# Editing a two-helix minibinder against a GNAT acetyltransferase

The target, a GNAT family acetyltransferase from Betaproteobacteria: MSLLHSPSHPSAAQPPSPLRHLRVQPLRERPELIPELQAWFQAEWPGYYGPGGPGDARRDLLAYAQPDPAALPLGLVALQTDAKGSDGTERLCGFAAIKTEPFAPCPGLGPWAGAALVPQALRRQGIGLLLLQALVSEARALYRHQALHATTLFCATATSDSLMLRAGWRLRERVMHGGGEVRVYEVGVGAD

The starting binder: MSERERMEERWKEMEEALDEWIRYGLAQAKKSGSPELLRRFLRYAERAKRRLKERRRREEERA

The site includes target R28 through E32 and P35, a helix bearing R58, L62, A63 and A65, and the loop from Q66 to P69. On the binder's first helix, M14 and A17 meet target P35, L18 and W21 meet P31, and E20 pairs with R58. The second helix brings L37 and F41 to the loop, Y44 to target R28 and E29, and R51 to R30 and E32.

Every structure and outcome here comes from computation, not from measurement. Each round is compared with the working design, the best so far.

## R40Y

What does tyrosine do at position 40 of the binder's second helix? It is predicted to be harmless, with no real gain. Arginine only grazes target P69, whereas tyrosine rests against P69 and R28 and hydrogen-bonds to R28 and E29. The added contacts bring no advantage, so R40 stays.

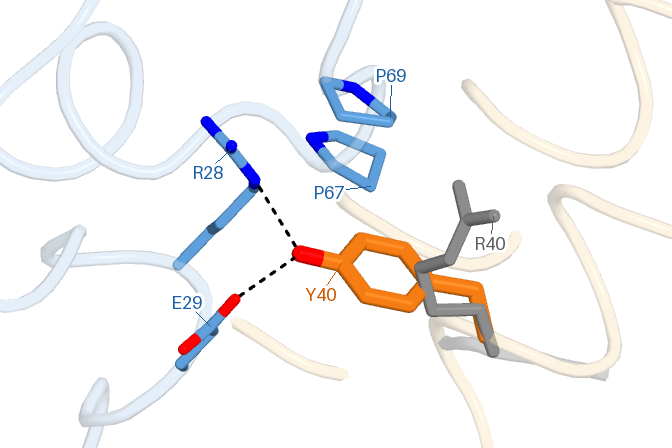
R40Y near target R28, E29, P67 and P69, with the old side chain gray, the new one orange and target residues blue. Here and below, any dashes link polar atoms that lie close in one sampled model; only those that persist from model to model count as bonds in the text.

## L18E

Can glutamate replace L18 in the first helix? The edit is predicted to be very harmful. Leucine lies against target P31, and with glutamate the binder cannot be reliably placed. A charge probably suits the nonpolar proline ring poorly, and target E32 may repel it.

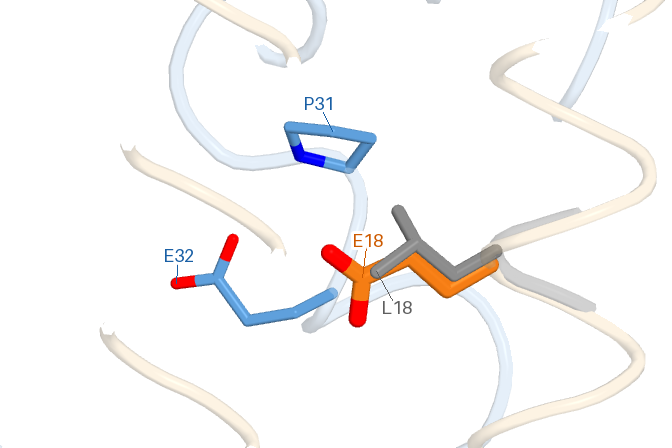
L18E laid onto the earlier pose, beside target P31 and E32.

## R51A

What happens when the second helix's R51 shrinks to alanine? The prediction is that this is harmful. Arginine lies against target R30 and E32 and forms a salt bridge with E32, while alanine merely brushes E32. Losing that pairing and packing apparently outweighs any relief from the positive charge of R30.

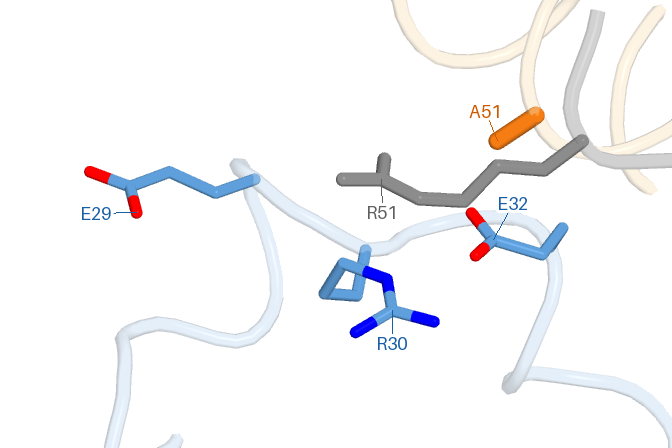
R51A with target E29, R30 and E32.

## L18D

How does aspartate fare at binder position 18? It is predicted to be severely harmful. Leucine's contact with target P31 again gives way to an uncertain placement. Both acids fare badly, which points to charge or lost hydrophobic surface more than to length. L18 stays.

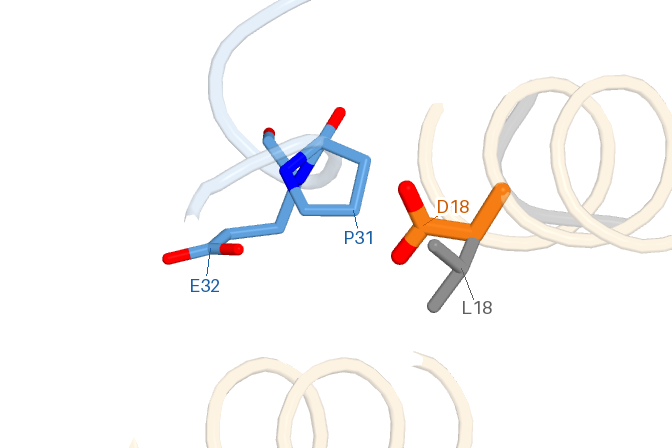
L18D laid onto the earlier pose, beside target P31 and E32.

## A17M+L37M+R40A

What do two methionines and an alanine do together? The set is predicted to be harmless, though no better, and is not kept. M17 reaches beyond target P35 to I34 and R58. M37 keeps target D68 but loses P67, A40 gives up a faint touch on P69, and binder A48 gains E32. Gains and losses may cancel, or each may matter little.

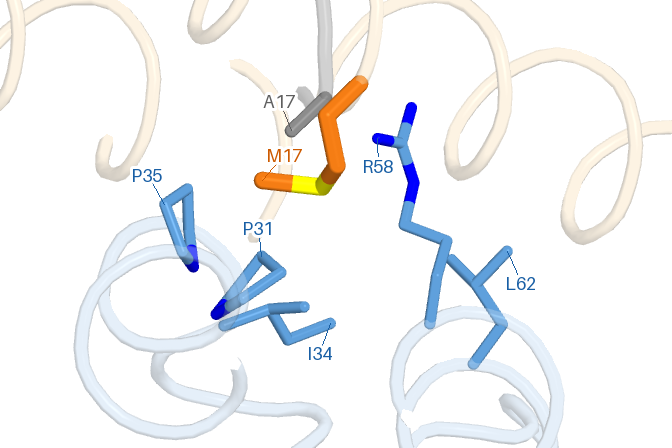
A17M among target P31, I34, P35, R58 and L62.

## A17K+L18K+L37A

And two lysines in the first helix, with an alanine in the second? This combination is predicted to be strongly harmful. The original residues cover target P35, P31, P67 and D68, and the variant has no dependable position. Another charge at 18 is a plausible cause, but the three edits cannot be separated.

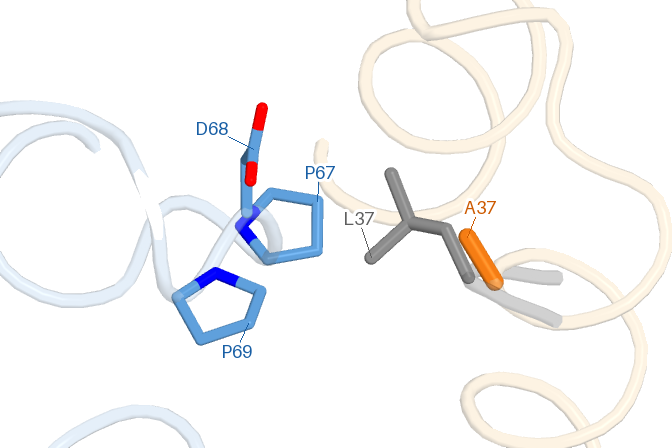
L37A laid onto the earlier pose, near target P67, D68 and P69.

## L37Y

How does an aromatic ring do at binder position 37? Here it is predicted to be harmful. Tyrosine touches target P67 and D68 just as leucine does, but binder Q28 loses P67. The bulkier ring may shift how the binder sits against the loop.

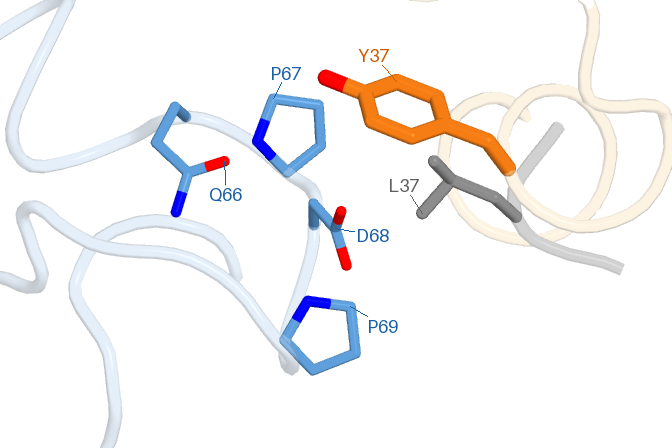
L37Y against target Q66, P67, D68 and P69.

## E13A+Y44R+R51S

What comes of trimming positions 13 and 51 while putting arginine at 44? Together these edits are predicted to be helpful, and all three enter the working design.

A13 settles against target P35, where glutamate had no lasting contact. R44 keeps tyrosine's contact with target R28 but loses the packing and hydrogen bond with E29. S51 lets go of R30 and E32. Around them, binder M14 moves from P35 to E32, L52 gains E32, and R55 approaches the like-charged R30, while W21 loses L62 and L37 loses P67.

No single edit can take the credit. Since R51A alone was harmful, other residues covering E32 may be what makes the loss of R51 affordable.

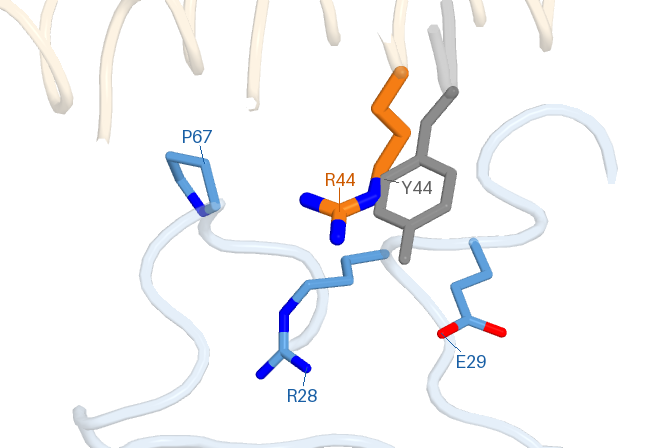
Y44R with target R28, E29 and P67.

## L37T+R40L+F41Y

What if three neighbors in the second helix change at once? The result is predicted to be very harmful. Beforehand, L37 meets target D68, R40 skims P69 and F41 lies on P67. Afterward, the binder's placement is unresolved. Threonine's smaller, more polar side chain or tyrosine's hydroxyl might disturb the fit to the loop, but neither is tested alone.

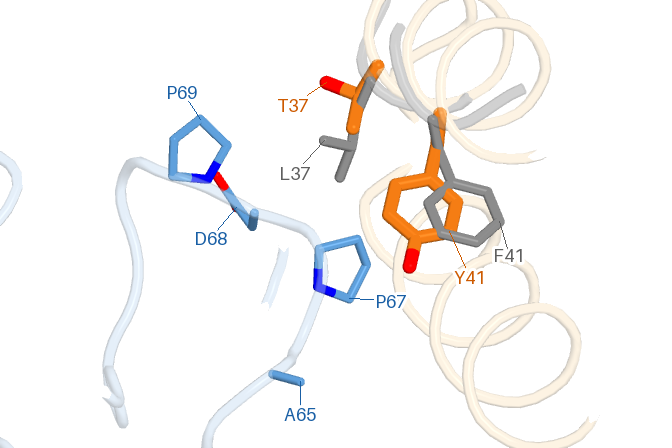
L37T and F41Y laid onto the earlier pose, near target A65, P67, D68 and P69.

## R44F

Can phenylalanine stand in for the binder's new R44? The swap is predicted to be harmful. The ring keeps target R28 and adds E29, and binder W21 regains L62, so the contacts do not explain the decline. A positive, flexible side chain may simply be a better neighbor for the acidic E29.

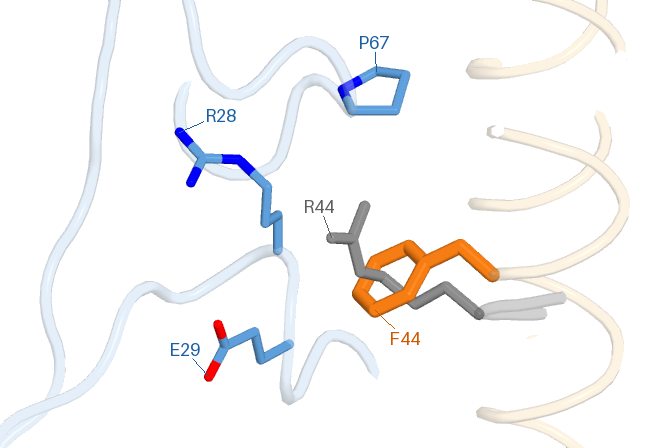
R44F with target R28, E29 and P67.

## R40T

What does threonine change at binder position 40? Very little: it is predicted to be harmless. Arginine's light touch on target P69 disappears at no evident cost, suggesting that it contributes little. The working design is unchanged.

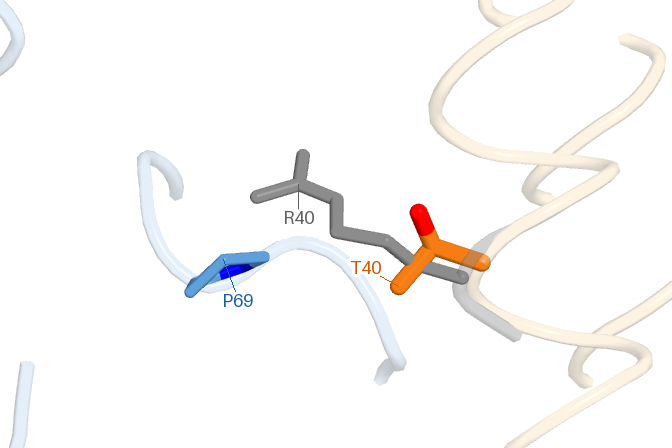
R40T near target P69.

## E20P+L37A+R40E

How does the binder respond to proline, alanine and glutamate at these positions? The trio is predicted to be severely harmful. E20 had formed a salt bridge with target R58 and leaned on L62, with L37 on D68 and R40 just reaching P69. Now no reliable arrangement emerges. Proline removes a charge and tends to break helices, making it a likely culprit, though the other edits may contribute.

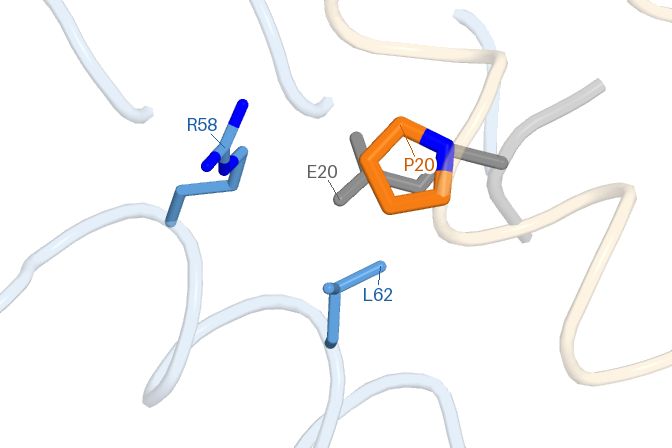
E20P with target R58 and L62.

## M14I+E16I+L37Q

What about two isoleucines in the first helix and a glutamine in the second? They are predicted to be harmful as a group. I14 keeps methionine's contact with target E32, and I16 drops glutamate's faint one with R58. Q37 only grazes D68, where leucine sat firmly, and binder R44 loses R28. Thinner coverage could explain the decline, without identifying one responsible edit.

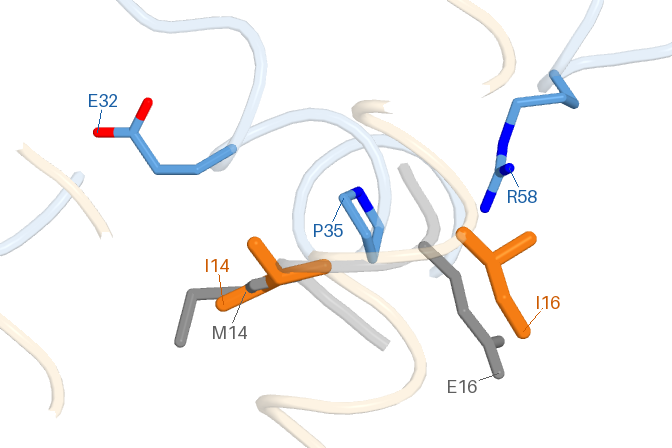
M14I and E16I near target E32, P35 and R58.

## A17V

What follows when binder A17 grows to valine? This edit is predicted to be harmful. Valine adds target I34 and R58 to alanine's contact with P35, and binder W21 regains L62. Methionine reached the same residues within a harmless set, so size alone is an unlikely explanation. Valine's branching close to the backbone may fit this spot poorly.

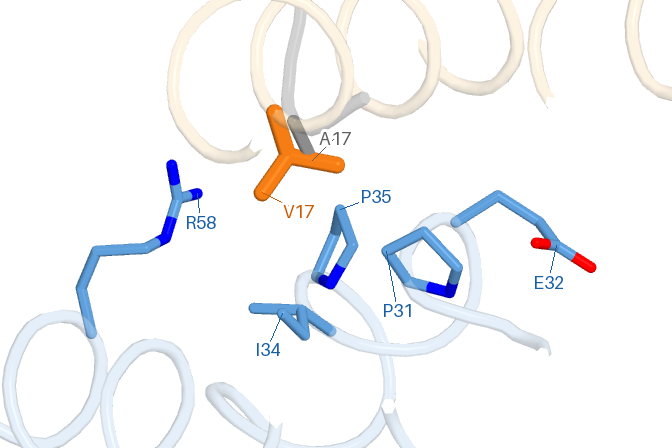
A17V among target P31, E32, I34, P35 and R58.

## A13L

And leucine one helical turn earlier, at 13? It is predicted to be harmless, but brings no gain. Both alanine and leucine touch target P35, while binder R44 slips off R28. There seems to be room for a larger nonpolar residue without any reward, and A13 stays.

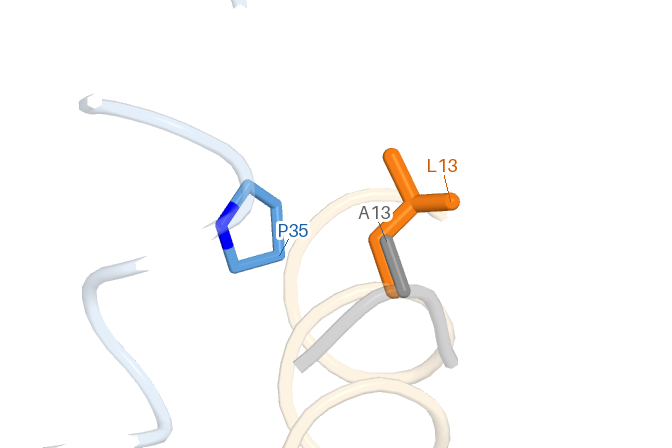
A13L beside target P35.

## Y24R

Can arginine take over from Y24 in the first helix? The replacement is predicted to be harmful. Tyrosine spans target L62 and Q66, whereas arginine retains only L62. Binder L37 also loses D68, and R44 loses R28. The broad ring may help seat both helices.

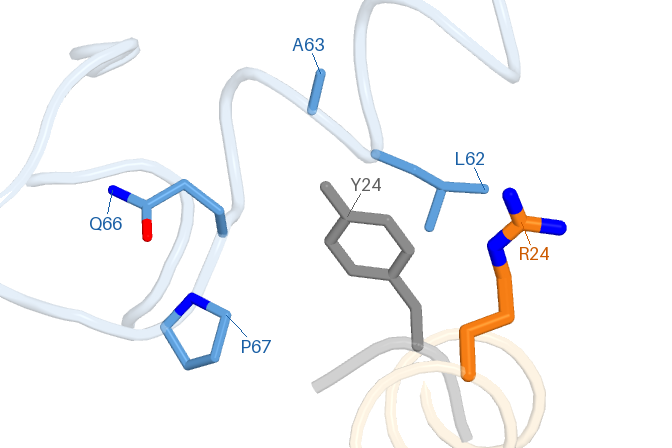
Y24R with target L62, A63, Q66 and P67.

## R40N

What does asparagine do at binder position 40? It is predicted to be harmless and is not adopted. The slight contact with target P69 goes, binder W21 regains L62, and R44 loses R28. Like tyrosine and threonine, asparagine suggests that this position is tolerant.

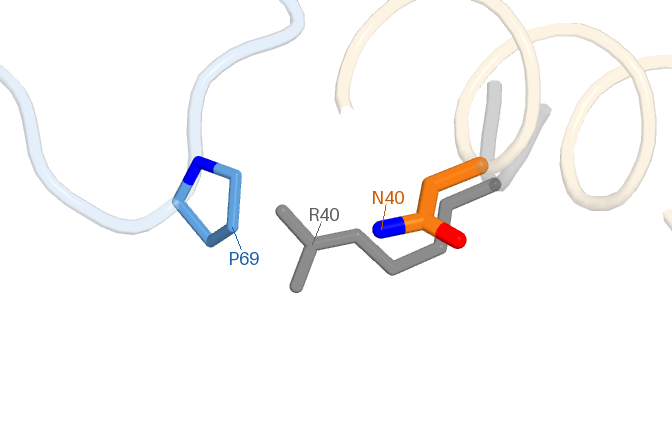
R40N near target P69.

## A48V

What happens when A48 in the second helix becomes valine? The edit is predicted to be helpful and is kept. In the working design, alanine has no persistent target contact. Valine reaches P31, and binder Y24 gains A63. The added methyl groups probably fill a gap beside the proline ring. Compare A17V: the same substitution has opposite outcomes in different surroundings.

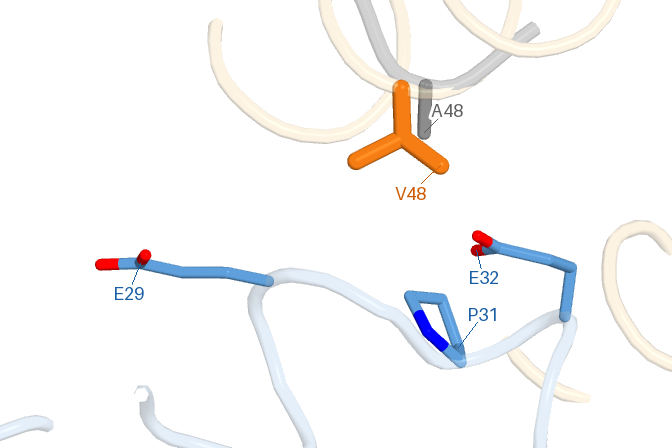
A48V with target E29, P31 and E32.

## What the target wants

The best design overall carries E13A+Y44R+A48V+R51S. It is predicted to be far better than the start, with a confidently modelled interface.

Its sequence: MSERERMEERWKAMEEALDEWIRYGLAQAKKSGSPELLRRFLRRAERVKRSLKERRRREEERA

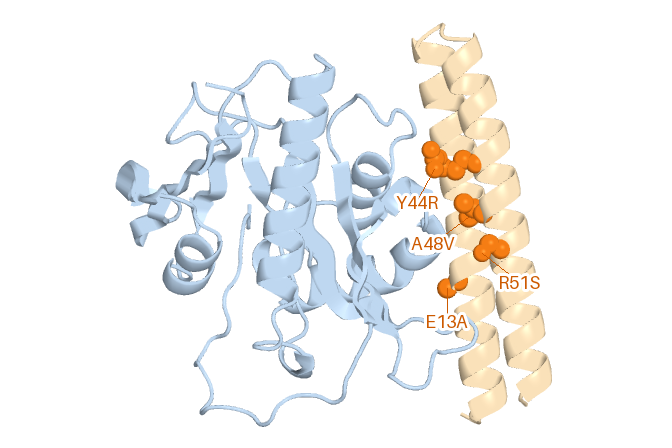
The final complex, with the target pale blue, the binder pale orange and side chains that differ from the start as orange spheres.

The predictions favor nonpolar cover for the target's prolines: binder A13 and A17 on P35, W21 and V48 on P31, and F41 on P67. They also favor leucine at 18, although its direct contact is absent from the final model. Binder Y24 spans target L62, A63 and Q66, and L37 rests on D68. W21 also meets L62 and hydrogen-bonds to the backbone of A65, though it is never edited.

The target's charges find opposite partners in the final model: binder E20 with R58, R44 with E29, and R55 with E32. The latter two pairs form despite the nearby target R28 and R30. Binder position 40 accepts varied side chains, and 13 accepts alanine or leucine.

The predictions argue against charge at 18, valine at 17, arginine at 24, tyrosine at 37, phenylalanine in place of R44, and trimming R51 without other support for target E32. Proline at 20 and small or polar residues at 37 are suspect, but appear only in combinations. Above all, the predictions favor a side chain that suits its surroundings over one that merely touches more of the target.